# Reading the interface between a minibinder and TusB

The surface covered by this 86-residue minibinder combined the side of a helix with neighboring strands of its target, protein TusB from Escherichia coli O157:H7. It offered nonpolar and aromatic side chains interspersed with polar ones. All structures and binding effects described here were computed, and none was tested by experiment.

Target sequence: MLHTLHRSPWLTDFAALLRLLSEGDELLLLQDGVTAAVDGNRYLESLRNAPIKVYALNEDLIARGLTGQISNDIIPIDYTDFVRLTVKHSGQMAW

Starting binder: MEDVKKFLKFLKRKEGSPLTEEDLKKWRKFMKKVLKEFEDLMRRANNPGLSKKERKKVKKEIDEFARAFYQVYKLYARLVARRMAQ

Predicted complex (target, then binder):
């Protein structure tokens, strides 16, 4: 399952997101959801303990001026990798 | 690219209505077309017979496709979230 976060984590039921993550799932941060990638925030600790990889669309990071503030645990990706990720999974869930 | 633009128009018409199960099936069919077009673009980009000029043109096509697809993807995600809230 590909999970996508489109809103800032404090505007989303982040606890529900964490409960639904399973092995083989991935999380992709998009739009305002890329704010979850900012180093030092409490949401990163919860994601770090999850058995999944977390990606952020680089263009959304650039648009928000966040590229220099991103945790090393988050994998920035370009548009090509974005398409690759969306077609890799048979299901998606948007948050 | 044409499929992506058409599906965007379809989703914009749905902004006034909840997504139905039929709409979700249309999304899955659309995603299969996206996969096929993406694979075709990647195959063309990796063709060793291309000139440097041709490779640059294909990479530009991939970027344009991906950006257009992202617009559709964002709208779909918003409409799915609205459906779940009902």
């Amino acid at each position: 399952m590909l999970h996508t976060l489109h809103r800032s984590p404090w505007l989303t039921d982040f606890a529900a997101l964490l409960r639904l993550l399973s092995e083989g799932d991935e999380l992709l941060l998009l739009q305002d959801g890329v704010t979850a990638a900012v180093d030092g925030n409490r949401y990163l600790e919860s994601l770090r303990n999850a058995p999944i990889k977390v990606y952020a669309l680089n263009e959304d990071l650039i648009a928000r001026g966040l590229t220099g503030q991103i945790s090393n645990d988050i994998i920035p990706i370009d548009y090509t990798d974005f398409v690759r990720l969306t077609v890799k999974h048979s299901g998606q869930m948007a948050w | 690219m044409e499929d992506v633009k058409k599906f965007l128009k379809f989703l914009k018409r749905k902004e006034g209505s909840p997504l139905t199960e039929e709409d979700l099936k249309k999304w899955r069919k659309f995603m299969k077309k996206v996969l096929k077009e993406f694979e075709d673009l990647m195959r063309r980009a990796n063709n060793p017979g291309l000139s440097k000029k041709e490779r640059k043109k294909v990479k530009k096509e991939i970027d344009e496709f991906a950006r257009a697809f992202y617009q559709v993807y964002k709208l779909y995600a918003r409409l799915v979230a609205r459906r779940m809230a009902q």

At the start, binder helix 2 lay against T80, V83, R84, T86 and V87 of the TusB helix. Binder helix 3 ran from TusB Y79 and F82 toward the strand residues T4, H6 and Q92. Each mutant was built on and compared with the parent sequence, meaning the best design up to that point.

## Along the TusB helix

Once F38L was introduced, the design became a weaker binder in the prediction, and the replacement was dropped. On binder helix 2, F38 had spanned TusB T80, V83 and R84, whereas leucine reached only V83. The broad ring probably covered this surface better, and new hydrogen bonds from binder R28 to the target backbone did not make up the difference.

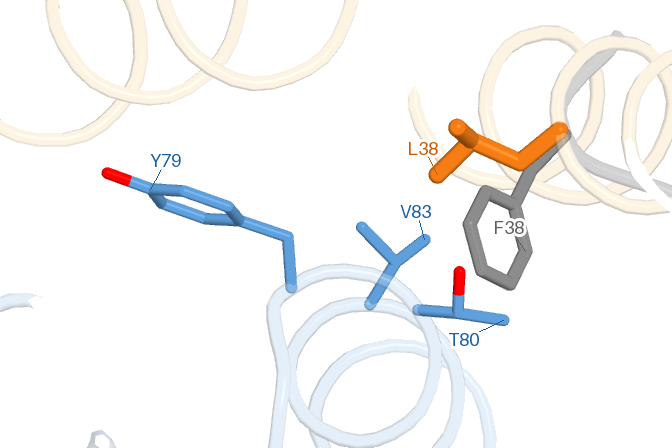
F38L beside TusB Y79, T80 and V83, with the old binder laid onto the new pose, the old side chain in gray, the new one in orange and target residues in blue. In every panel, a dashed line is a polar contact in that particular model; only those that persist from model to model count as bonds in the text.

The modeled interaction of the Y70L mutant gained strength over the parent sequence, and the replacement was kept. On binder helix 3, tyrosine had contacted TusB L30, L57, Y79 and F82 and hydrogen-bonded to D60. Leucine sat against TusB L30, Q31 and F82, and the binder shifted, moving its L35 from TusB V87 toward T80 and V83. The gain may have come from this new seating as a whole.

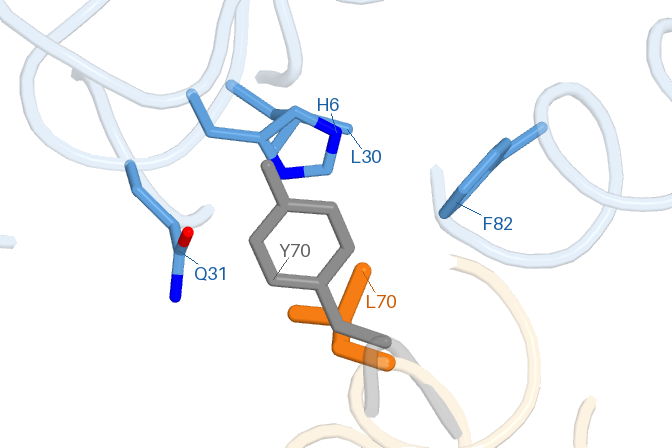
Y70L near TusB H6, L30, Q31 and F82, with the old binder overlaid on the new pose.

The effect of L35K was to lower predicted affinity, so the parent sequence stood. Binder L35 had rested against TusB T80, V83 and R84, but lysine met only V87. The pose moved again, and binder E39 lost its salt bridge to TusB R84. The seating adopted with binder L70 seemed to rely on a nonpolar residue at position 35.

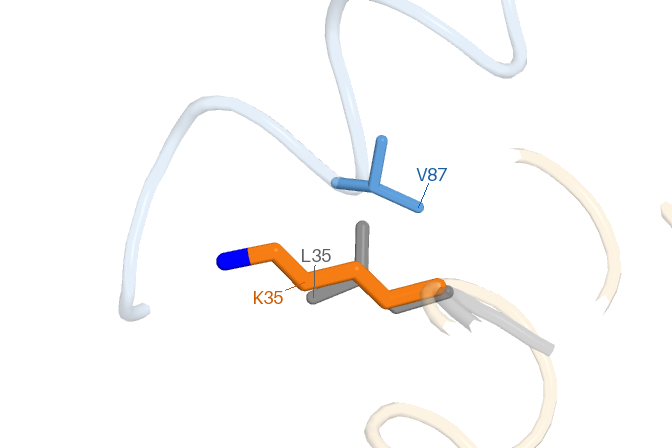
L35K beside TusB V87, with the old binder overlaid on the new pose.

## The contact face of binder helix 3

Swapped into the parent sequence, A81V did not appreciably alter predicted binding and was not retained. Alanine and valine both touched TusB M93, so the extra methyl groups found no new partner.

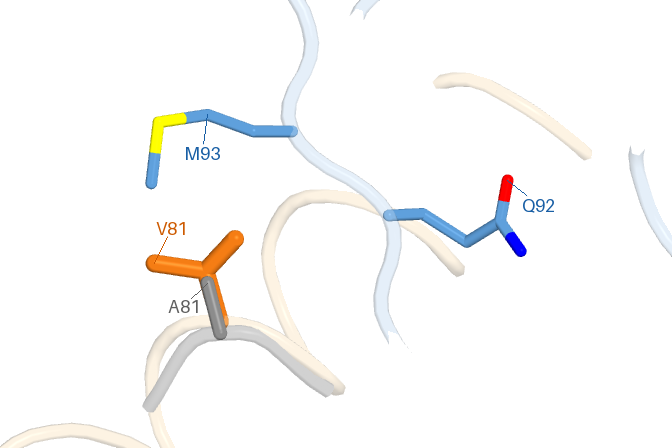
A81V beside TusB Q92 and M93.

A66W made the design bind worse in the model and was set aside. Binder A66 had touched only TusB Y79, while tryptophan also reached L30, L57 and F82. Binder L70, however, lost its hold on TusB L30 and F82. The large ring apparently competed for surface that a neighbor had already covered.

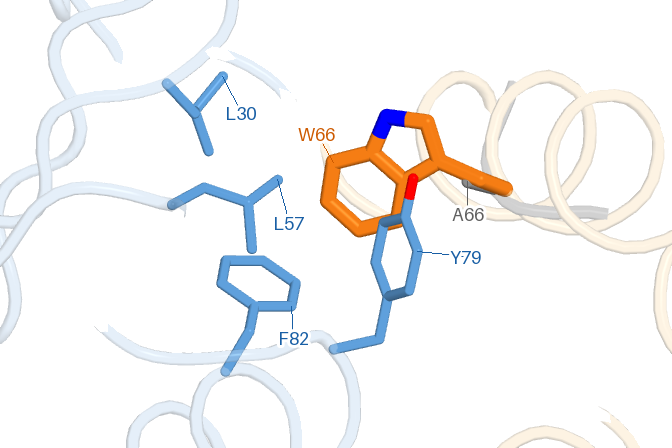
A66W among TusB L30, L57, Y79 and F82.

The L70M mutant was predicted to associate far less readily than the parent sequence, so leucine stayed. Methionine kept TusB L30 and F82 but lost Q31, and the hydrogen bond from binder K74 to that glutamine disappeared too. A flexible chain may have supported this pose less well than branched leucine, despite their similar hydrophobicity.

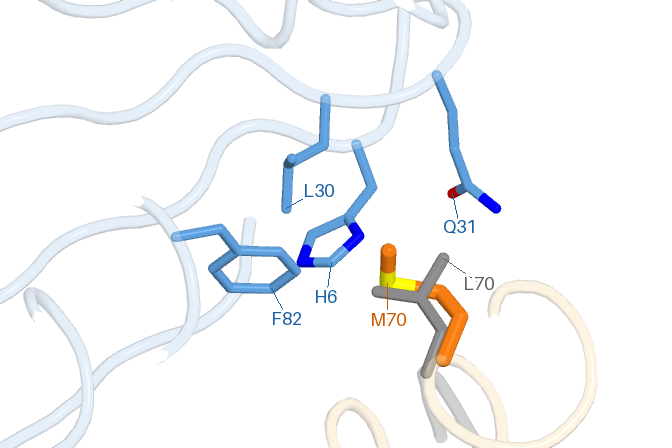
L70M near TusB H6, L30, Q31 and F82.

## Near the ends of the TusB chain

With M84N in place, the design became a weaker predicted binder, and the replacement was rejected. Near the end of binder helix 3, M84 had lain against TusB M1 and G91, whereas asparagine only grazed S90 and G91. A short polar side chain offers little nonpolar surface, and asparagine also tends to favor helices less.

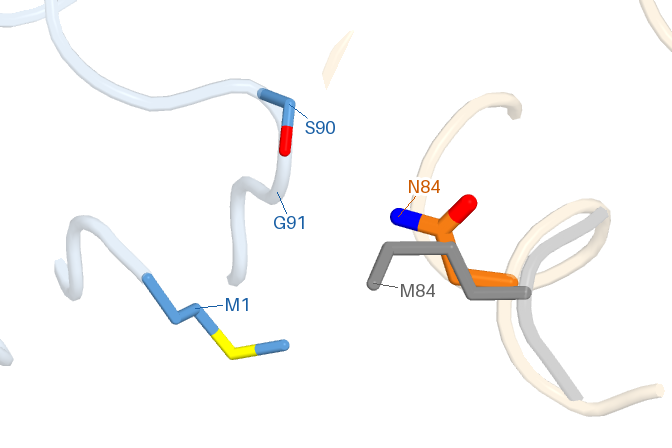
M84N beside TusB M1, S90 and G91.

The computed interaction of the M84R mutant lost a great deal of strength, and methionine again stayed. Arginine still reached TusB M1 but not G91, and binder Y73 lost its packing against TusB Q92. Length alone was evidently insufficient, perhaps because a charged tip suited this spot poorly.

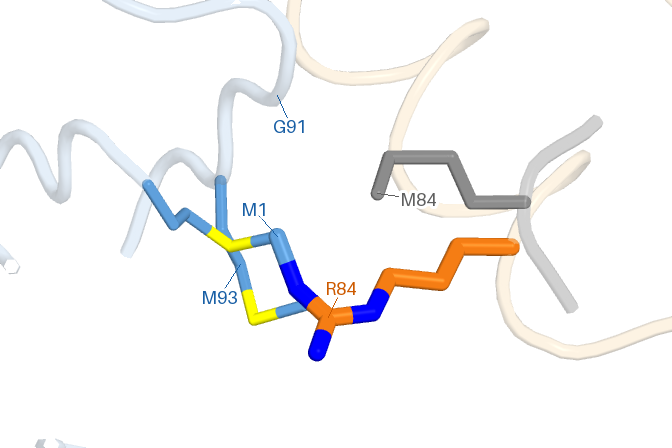
M84R beside TusB M1, G91 and M93.

Y73N lowered predicted affinity sharply and was discarded. Binder Y73 had bridged the TusB strands and helix, touching T4, H6, F82, T86 and Q92 and hydrogen-bonding to Q92. Asparagine preserved a hydrogen bond to that residue but none of the packing, which suggested that the ring supplied most of the position's value.

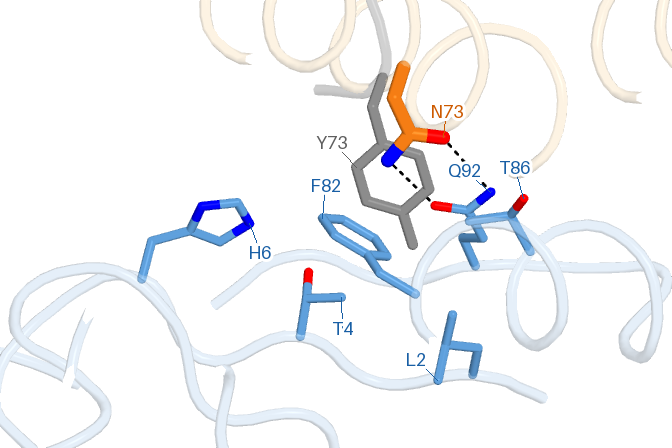
Y73N among TusB T4, H6, F82, T86 and Q92.

Placed in the parent sequence, M84V impaired modeled binding and was not kept. Valine retained TusB M1 but lost G91. Although nonpolar, it is short and branches next to the backbone, which may have cost both reach and helix stability.

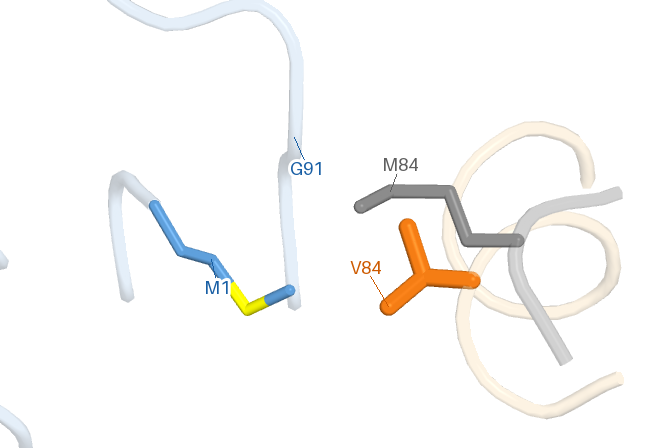
M84V beside TusB M1 and G91.

## Across the TusB helices and strands

Together, M42E, L70Y and A81M made the design bind about as well as before in the prediction, and the set was not carried forward. Binder M42 had only skimmed the target, whereas E42 formed a salt bridge with TusB R84. Binder Y70 regained TusB L57, Y79 and the hydrogen bond to D60, and binder position 81 exchanged TusB M93 for H6, A94 and W95. The pose also shifted, drawing binder L35 off TusB T80 and V83. Gains and losses may have canceled, but the individual effects could not be separated.

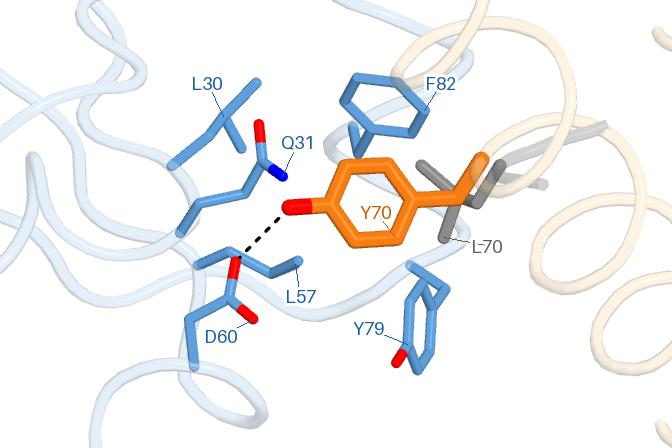
L70Y near TusB L30, Q31, L57, D60, Y79 and F82, with the old binder overlaid on the new pose.

The Y73S mutant was expected to associate far less readily than the parent sequence and was dropped. It could not be placed reliably on the target, so no new contacts could be read. Like asparagine, serine lacked the ring that had stretched from TusB T4 and H6 to F82 and T86.

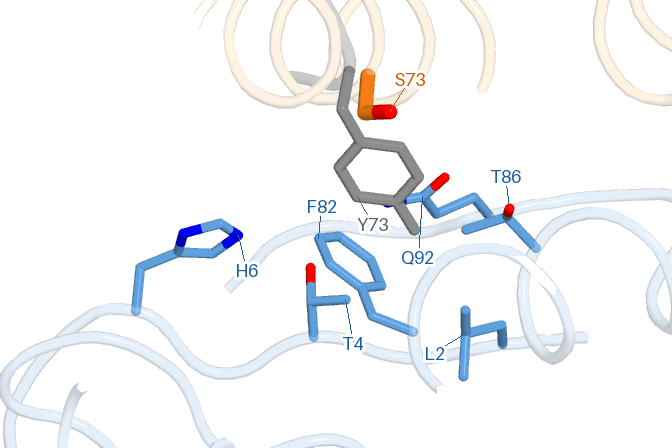
Y73S with TusB T4, H6, F82, T86 and Q92.

Once K74Y was introduced, the design became a much weaker binder in the model, so lysine remained. Binder K74 had touched TusB H6 and hydrogen-bonded to Q31. Tyrosine touched both without that bond, while binder I62 lost TusB Y79. The bulky ring may have disturbed the fit, though the contacts did not fully explain so large a loss.

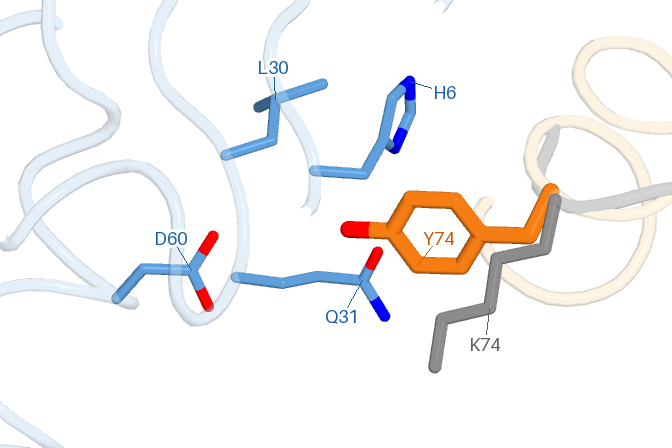
K74Y near TusB H6, L30, Q31 and D60, with the old binder overlaid on the new pose.

The predicted interaction of the M84L mutant kept roughly the strength of the parent sequence, which stayed unchanged. Leucine merely brushed TusB M1 and G91, so close packing did not explain why it was tolerated. Unlike asparagine, arginine and valine, it shared with methionine both a nonpolar character and a strong preference for helices, and that combination may have mattered.

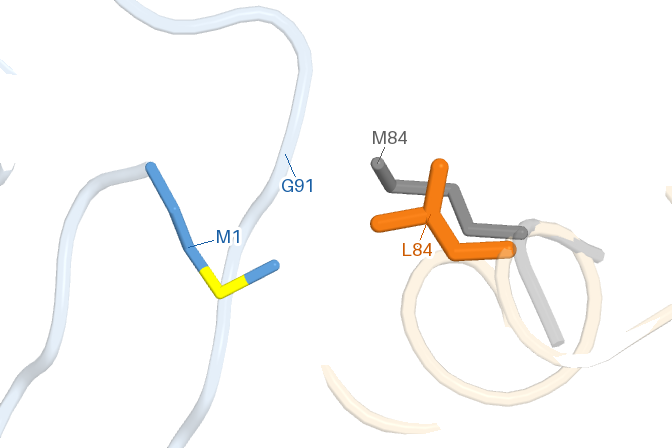
M84L beside TusB M1 and G91.

The combination of I62L, L70Y and K74T raised predicted affinity slightly and became the parent sequence. Binder position 62 moved from TusB Y79 to T80. Binder Y70 traded TusB L30 and Q31 for L57, Y79 and a hydrogen bond to D60, keeping F82. Binder T74 rested against TusB Q31, without lysine's hydrogen bond or its contact with TusB H6.

The pose shifted as well, returning binder F38 to TusB T80 and R84, and binder L35 to TusB V87. No single replacement could take the credit. Because tyrosine restored the original residue, however, the predicted advantage over the starting binder belonged to I62L and K74T as a pair.

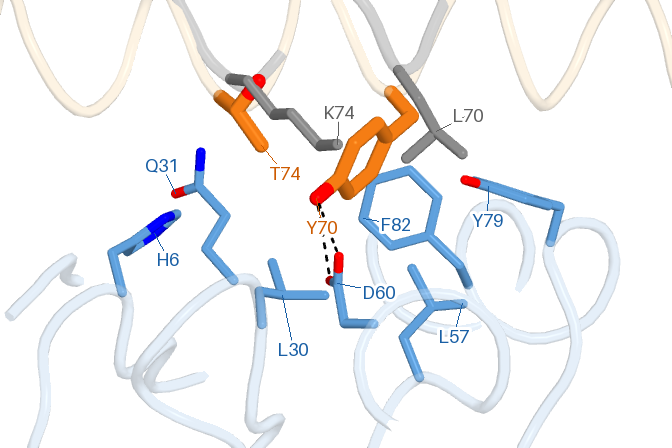
L70Y and K74T near TusB H6, Q31, L57, D60, Y79 and F82, with the old binder overlaid on the new pose.

## From the TusB helix to its C-terminal strand

Swapped into this parent sequence, L35K boosted modeled binding slightly and was kept. Leucine and lysine both touched only TusB V87. Earlier, the same replacement had removed packing against TusB T80, V83 and R84, but here leucine had no such packing to lose. Lysine's hydrocarbon stem could plausibly cover the valine while its charge faced water. The value of a replacement thus seemed to depend on the pose that received it.

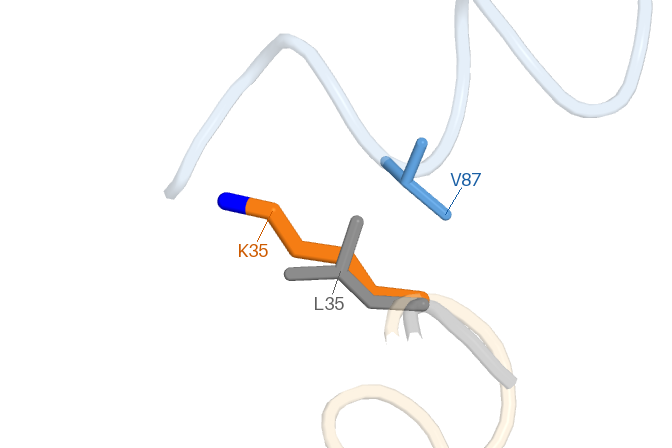
L35K beside TusB V87.

F69H made the design bind much as before in the prediction and was not adopted. Binder F69 had contacted TusB F82, V83 and T86. Histidine kept the first two and hydrogen-bonded to the threonine. Meanwhile, TusB Q92 gained a hydrogen bond from binder W27 and lost the one from binder Y73, suggesting an even exchange.

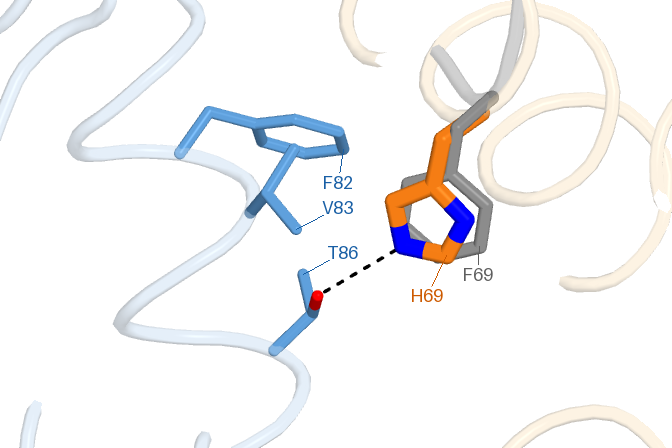
F69H beside TusB F82, V83 and T86.

The A81M mutant was computed to associate slightly more readily and became the parent sequence. In this pose, binder A81 had made no consistent contact with the target, whereas methionine reached TusB H6, A94 and W95. Its long, flexible side chain probably helped by covering strand surface without displacing other contacts.

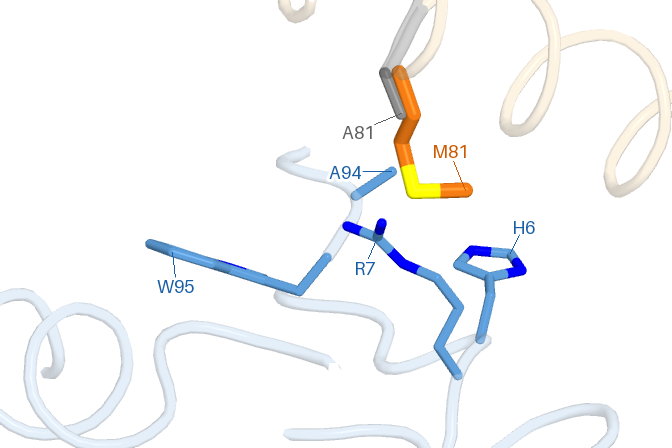
A81M near TusB H6, R7, A94 and W95.

With F69Y introduced, the design became neither a clearly tighter nor a weaker predicted binder, and phenylalanine stayed. Tyrosine preserved the packing against TusB F82, V83 and T86 and added a hydrogen bond to T86, while binder F38 lost TusB V87. As with histidine, the new bond brought no evident benefit, possibly because it replaced bonds to water.

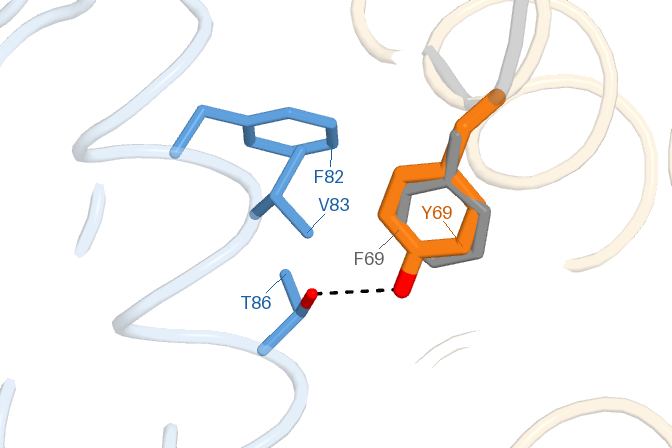
F69Y beside TusB F82, V83 and T86.

## The whole interface

The best design carried L35K, I62L, K74T and A81M, with position 70 back at its original tyrosine. It was predicted to bind far better than the starting binder, and its interface was modeled with confidence.

Final binder: MEDVKKFLKFLKRKEGSPLTEEDLKKWRKFMKKVKKEFEDLMRRANNPGLSKKERKKVKKELDEFARAFYQVYTLYARLVMRRMAQ

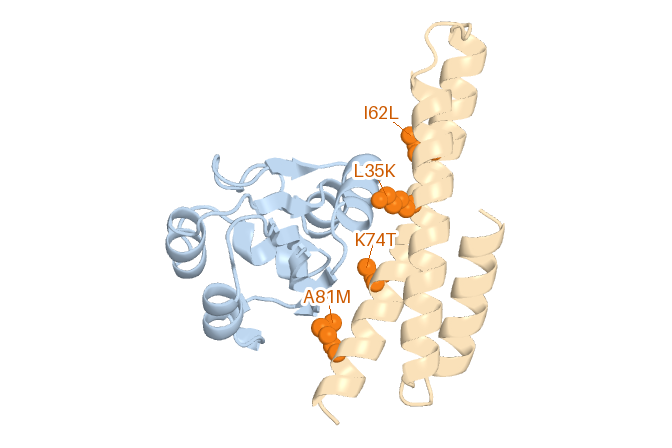
The final complex, with TusB in pale blue, the binder in pale orange and the side chains that differ from the start as orange spheres.

The predictions favored an interface carried by aromatic side chains: binder F38 across TusB T80, V83, R84 and V87, and especially binder Y73 between the target's helix and strands. Binder position 69 accepted all three rings examined. Position 70 worked as leucine in one pose, or as tyrosine bonded to TusB D60 in another, where it was best accompanied by binder L62 and T74. In that second pose, the models slightly preferred lysine at 35 and a methionine at 81 that reached TusB H6, A94 and W95.

With leucine at binder position 70, the predictions favored a small residue at 66 and methionine or leucine at 84. In that setting they disfavored lysine at 35, methionine at 70, bulky rings at 66 or 74, and asparagine, arginine or valine at 84. They also argued against trading the rings at 38 and 73 for smaller side chains, even when a hydrogen bond survived.